The target was an acyl carrier protein from Agathobacter, possibly a single domain of it. Its site was an acidic stretch of helix and the adjoining loop, approached here by an antibody Fv.

Target sequence: MSTREQLMEILEELRPDIDFENEQALIDDHIMESFDVVALVSSLADEFDITVRPKDLLPKNFNNVDAMVELIERLMEE

Starting Fv: VH: QVQLVESGGGVVQPGRSLRLSCAASGFTLSDYLMHWVRQTTGKGLEWVAIILRSGRRKYYADSVKGRLTISRDNSKNTLYLQMNSLRVEDTALYYCARQSLIRGKKGEFSFIWGQGTMVTVSS VL: DIQMTQSPSTLSASVGDRVTITCRASQSISSILAWYQQKPGKAPNLLIYKASNLQSGVPSRFSGSGSGTEFTLTISSLQPDDFATYYCQQYGPPSTFGQGTRVEIK

In silico complex, binder last:
Amino acid sequence: MSTREQLMEILEELRPDIDFENEQALIDDHIMESFDVVALVSSLADEFDITVRPKDLLPKNFNNVDAMVELIERLMEE
Amino acid sequence: QVQLVESGGGVVQPGRSLRLSCAASGFTLSDYLMHWVRQTTGKGLEWVAIILRSGRRKYYADSVKGRLTISRDNSKNTLYLQMNSLRVEDTALYYCARQSLIRGKKGEFSFIWGQGTMVTVSS
Amino acid sequence: DIQMTQSPSTLSASVGDRVTITCRASQSISSILAWYQQKPGKAPNLLIYKASNLQSGVPSRFSGSGSGTEFTLTISSLQPDDFATYYCQQYGPPSTFGQGTRVEIK
Repeated sequence: MSTREQLMEILEELRPDIDFENEQALIDDHIMESFDVVALVSSLADEFDITVRPKDLLPKNFNNVDAMVELIERLMEE
Repeated sequence: QVQLVESGGGVVQPGRSLRLSCAASGFTLSDYLMHWVRQTTGKGLEWVAIILRSGRRKYYADSVKGRLTISRDNSKNTLYLQMNSLRVEDTALYYCARQSLIRGKKGEFSFIWGQGTMVTVSS
Repeated sequence: DIQMTQSPSTLSASVGDRVTITCRASQSISSILAWYQQKPGKAPNLLIYKASNLQSGVPSRFSGSGSGTEFTLTISSLQPDDFATYYCQQYGPPSTFGQGTRVEIK
């Protein structure tokens, strides 16, 4: 499965009520809450064997699925 | 017109199996989150299971894990609940339900129900 | 599984009364909560989602509030059509419903 497909499964499990494919401001519009982000980061660490550090916790990295994929792939290369 | 029609209910003995069907019309089943919810006489609503849009992720109430299985057939636009090792406490009216997604700050949310199909488990 | 506890279980009220129903989650569910109305012989009907968002077509006398673990459904002035059973639902998977609150004519 692609990074995007794996991420979409995690997001759907976390918040099945959010239309992640079509949202561009998940953080800025408060569609995702702080607790959602904490849980997401934990799942990303486990699934992709990455470390999401405090410096990575920026709205631009989590506002949409494409940004999240970009973050994940970058962290996997480190 | 969006419609959900459950079928396959009936009277069965404990330990037996039954498969419920939910025929969907007016929408594509795999575009939505699909649930089974049951209701006992004089009790309340009890959530049973969900299948997510990919079809790969499924979740169950603790009371039914290992015995009930949600699935779907996209070519028939039909949701299923396979019920094995039935118990008296599984006796209920079983609904299928469609859950929409929330989009944006003002995103719509809907939860559309069928009419239900009755399952009675008794000796 | 997250437990949802509704109170009261039964409530007697008159037309025009302000009715308040509460729902408590055993752990924080943020605002992932819905309220339903159900009348005998019919499927439940969605009133409120995301704790406070009124569903399209639902009368404005219905309102919801709360986040985290404590949630409230309020009917500002009870109408004859509002005598029914009400349920809260935490709709994150795995989902759970409260046990229901039956609102009866006094």

Residues are numbered sequentially along each chain. At the outset, CDR-H2 faced the target's helical E9, E12 and E13, while CDR-H3 and the light chain met the loop from R15 to D19. All structures and verdicts on binding were computed, not measured. Each step altered the parent, the best design so far.

## Step 1

With heavy-chain R53Y + light-chain S30M in place, predicted binding was about the same as the parent's. In CDR-H2, R53 had made a backbone hydrogen bond to target E12; in a different pose, tyrosine only grazed E13 and L14. Position 30, in CDR-L1, remained peripheral. Neither change was kept.

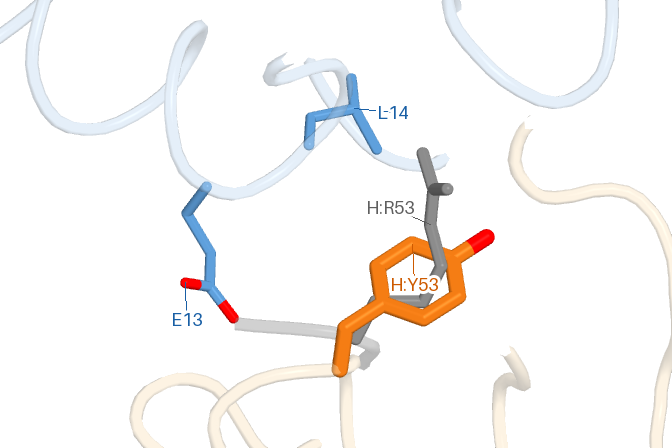
Heavy-chain R53Y near target E13 and L14, with the old binder laid onto the new pose (old side chain gray, new orange, target blue). Here and below, any dashes link polar atoms that lie close in one sampled model; the discussion ignores those that don't recur across predictions.

## Step 2

Relative to the parent, heavy-chain R56K + L101P seemed to disfavor the modelled complex. R56, in CDR-H2, had formed a salt bridge with target E9, and L101, in CDR-H3, had rested against D17, I18 and D19. The variant yielded no reliable pose. Lysine's shorter reach or proline's constrained backbone could have been responsible.

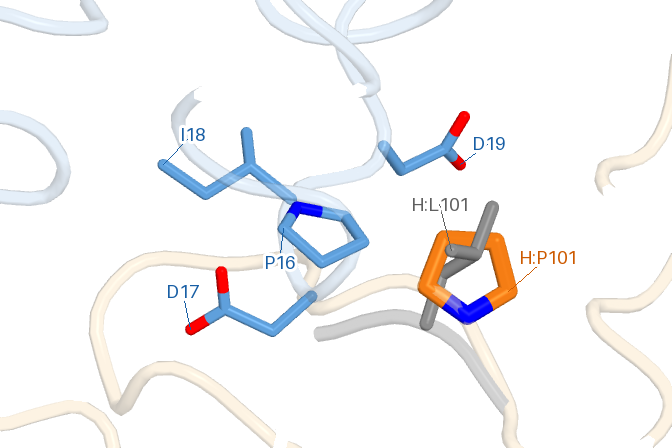
Heavy-chain L101P beside target P16 through D19.

## Step 3

Heavy-chain L33Y + F109K appeared unfavorable to predicted binding. L33, in CDR-H1, had lain against target P16, while F109, in CDR-H3, brushed D17. The variant could not be placed confidently, so crowding by tyrosine and loss of the phenyl ring remained conjectures.

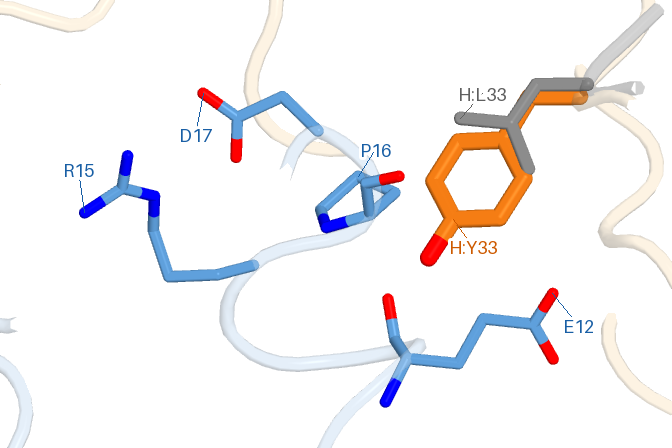
Heavy-chain L33Y near target E12, P16 and D17, with the variant laid onto the parent's pose.

## Step 4

For heavy-chain K105F + light-chain Y91Q, the computed verdict was worse. K105, in CDR-H3, had contacted target D29, and Y91, in CDR-L3, had packed against D17. The pair removed a positive charge and an aromatic face, but without a dependable pose neither could be singled out.

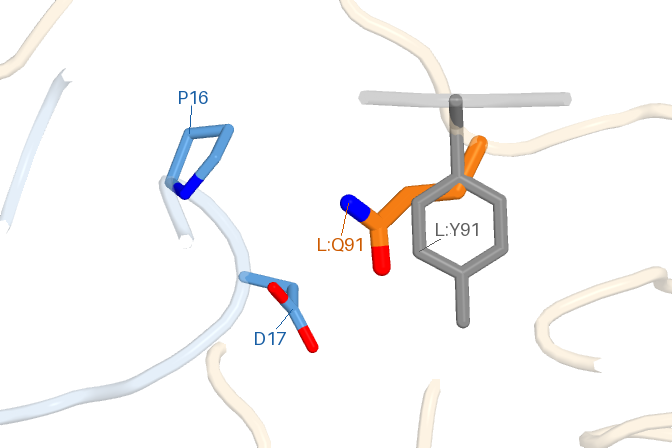
Light-chain Y91Q beside target P16 and D17.

## Step 5

With heavy-chain Y59K + light-chain Y49W, predicted binding was far stronger than the parent's. In CDR-H2, lysine replaced tyrosine's hydrogen bond to target E13 with a salt bridge. Framework position 49, previously without a steady contact, now set a tryptophan against D17.

The pose shifted too: heavy-chain L52 moved from target E12 to E13, heavy-chain S54 engaged M1 and E9, and heavy-chain L33 left P16. Charge pairing and added surface plausibly helped, though their shares were inseparable. Both changes were carried forward.

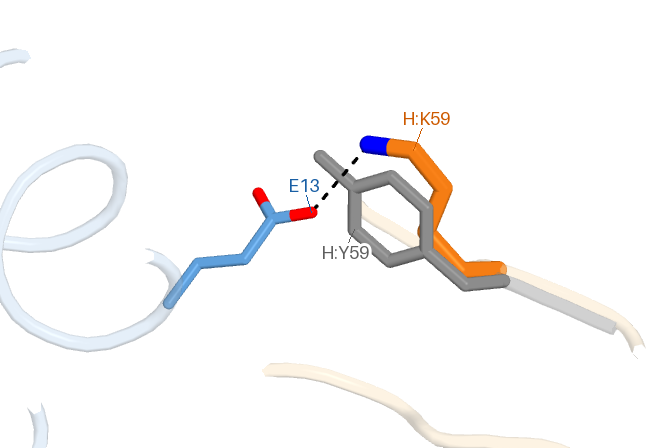
Heavy-chain Y59K at target E13, with the old binder laid onto the new pose.

## Step 6

Heavy-chain R103E seemed to disfavor complex formation in the prediction. The CDR-H3 arginine had lain against target E21, whereas glutamate sat close to E12. Repulsion between carboxylates probably outweighed the contacts gained elsewhere with P16 and L14. The parent was retained.

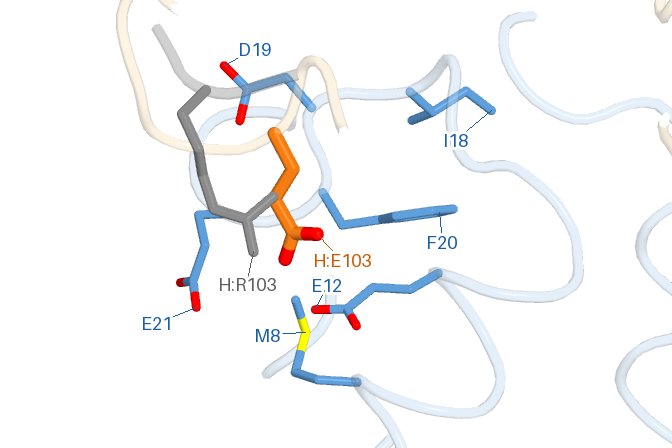
Heavy-chain R103E among target E12, D19 and E21.

## Step 7

Heavy-chain L52M proved favorable to modelled binding. This CDR-H2 leucine had packed against target E13 alone, but methionine spanned E9, E12 and E13. Glutamates offer nonpolar stems beneath their charged tips, and a flexible, unbranched side chain may have fitted these better. The variant became the parent.

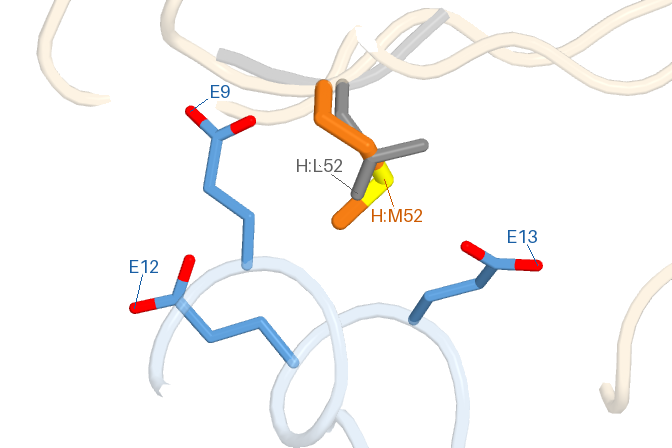
Heavy-chain L52M against target E9, E12 and E13.

## Step 8

The computed verdict on heavy-chain I102L + light-chain I32Y was far worse. In CDR-H3, position 102 kept target D17, lost D19 and made a backbone hydrogen bond with P16. In CDR-L1, tyrosine preserved the packing on R15 and added hydrogen bonds to R15 and D36. However, heavy-chain M52 lost target E12 and light-chain K50 lost D17, suggesting that the new bonds came at the expense of overall fit.

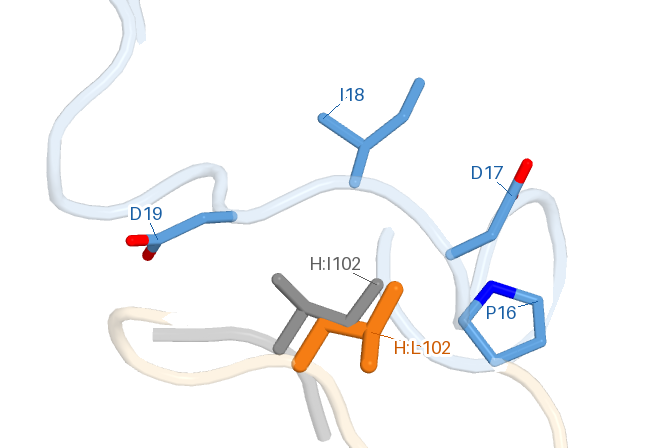
Heavy-chain I102L beside target P16, D17 and D19.

## Step 9

With heavy-chain L33P + L101M in place, binding was predicted to be stronger than the parent's. Position 33 barely met the target before or after. At 101, leucine had by now settled against target E12 and P16, whereas methionine lay along D17, I18 and D19. Better coverage of that loop may have helped, although proline could also have shaped CDR-H1. Both changes were kept, despite the loss of a salt bridge between heavy-chain R56 and target E47.

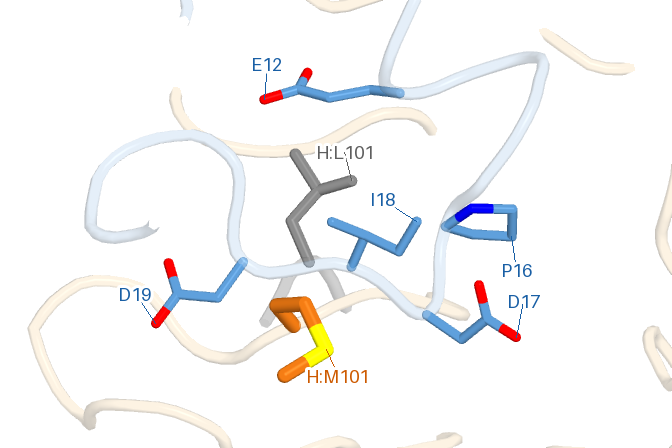
Heavy-chain L101M near target E12 and the P16 to D19 loop.

## Step 10

Relative to the parent, heavy-chain P33Y + R53Q seemed to disfavor the modelled complex strongly. Tyrosine packed on target E9 and E12 and hydrogen-bonded to E12. R53 had by now formed a salt bridge with E12, which gave way to a backbone hydrogen bond to E9. The pose shifted, separating heavy-chain M52 from target E12 and heavy-chain F109 from P16. Added bulk, lost charge or both may have been to blame.

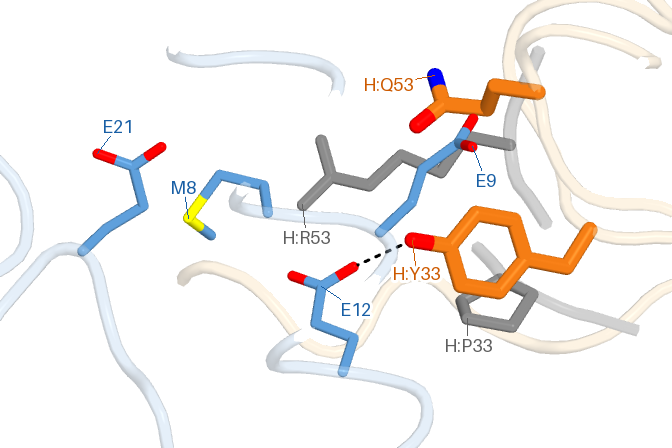
Heavy-chain P33Y + R53Q near target E9 and E12.

## Step 11

Heavy-chain R53Y + M101W appeared highly unfavorable to predicted binding. Tyrosine offered target E12 a hydrogen bond in place of the salt bridge, and tryptophan left D17 through D19 for E12 and P16. Heavy-chain R56 regained target E47, evidently without compensating.

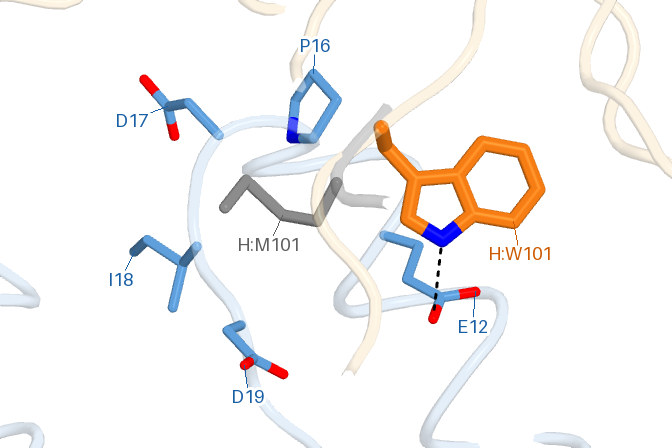
Heavy-chain M101W near target E12 and the P16 to D19 loop.

## Step 12

For heavy-chain M52H, the computed verdict was worse. Histidine retained target E9 and E13 and added a hydrogen bond to E13, but lost E12. As with the earlier leucine, narrower coverage of the helix probably mattered, and the polar bond did not make up for it.

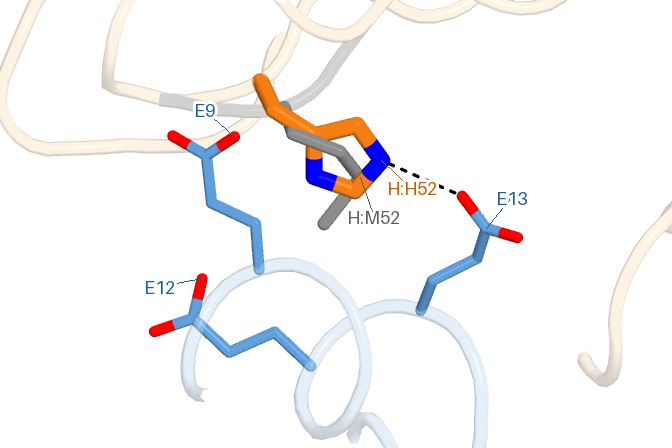
Heavy-chain M52H against target E9, E12 and E13.

## Step 13

With heavy-chain R53Y + Q99T, predicted binding was far weaker than the parent's. Tyrosine packed on target E9, forfeiting the salt bridge to E12, while position 99 in CDR-H3 only skimmed P16 either way. The lost bridge was the likelier cause, though never isolated. R53Y may have been tolerated in step 1 because that bridge had not yet formed.

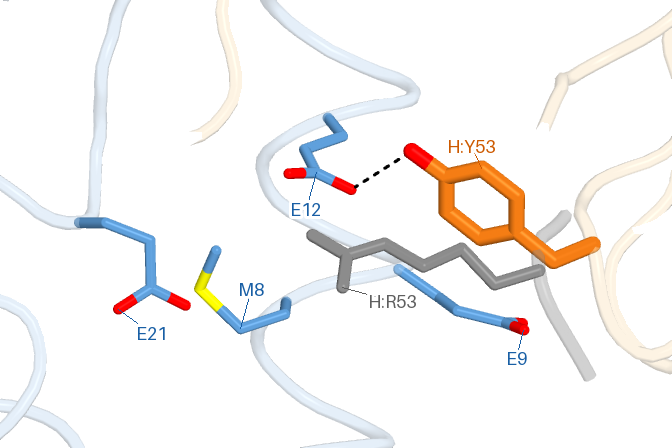
Heavy-chain R53Y near target E9 and E12.

## Step 14

Heavy-chain R103K + F109T seemed to disfavor complex formation sharply in the prediction. Position 103 stayed positive and marginal. F109 had covered target P16 and D17, but threonine reached only P16, and light-chain W49 and K50 also lost D17. The phenyl ring may have supported this whole cluster.

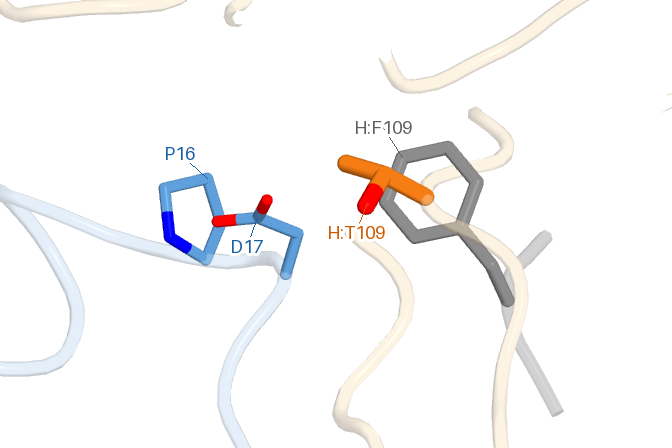
Heavy-chain F109T at target P16 and D17, with the old binder laid onto the new pose.

## Step 15

Heavy-chain R56L + light-chain P93D appeared very unfavorable to modelled binding. Leucine scarcely reached target M1, against which arginine had packed. In CDR-L3, proline had rested on E13 and L14, whereas aspartate brought a negative charge close to E13. Repulsion and lost packing were both plausible causes.

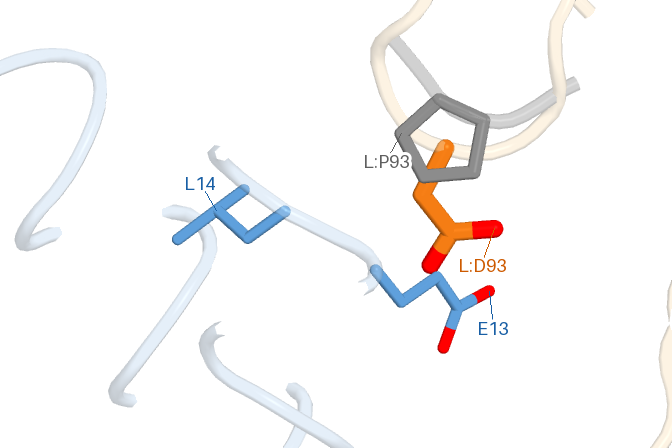
Light-chain P93D beside target E13 and L14.

## What the target favored

The best design came from step 9 and carried heavy-chain L33P + L52M + Y59K + L101M with light-chain Y49W. Its interface was predicted with confidence, and its computed binding was far better than that of the starting Fv.

Final Fv: VH: QVQLVESGGGVVQPGRSLRLSCAASGFTLSDYPMHWVRQTTGKGLEWVAIIMRSGRRKKYADSVKGRLTISRDNSKNTLYLQMNSLRVEDTALYYCARQSMIRGKKGEFSFIWGQGTMVTVSS VL: DIQMTQSPSTLSASVGDRVTITCRASQSISSILAWYQQKPGKAPNLLIWKASNLQSGVPSRFSGSGSGTEFTLTISSLQPDDFATYYCQQYGPPSTFGQGTRVEIK

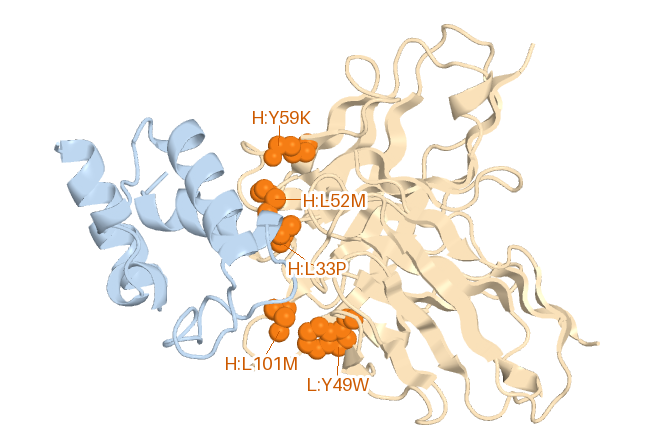
The final complex, with the target pale blue, the binder pale orange and side chains that differ from the start as orange spheres.

Along the helix, the predictions favored positive side chains: heavy-chain R53 paired with target E12, R57 with E13 and E47, and K59 with E13. Flexible nonpolar packing complemented them, with heavy-chain M52 spanning the glutamate stems.

At the loop, they favored broad nonpolar and aromatic surfaces. Heavy-chain M101 followed target D17 through D19, while heavy-chain F109 and light-chain W49 and Y91 gathered around P16 and D17. Light-chain I32 and P93 covered target R15 and L14, respectively.

The predictions argued most directly against glutamate at heavy-chain 103 and histidine at 52. Paired changes also cautioned against aspartate at light-chain 93, bulky rings at heavy-chain 33 or 101, and removing the arginine at 53 or the ring at 109. Extra hydrogen bonds did not rescue designs that gave up packing or charge pairing.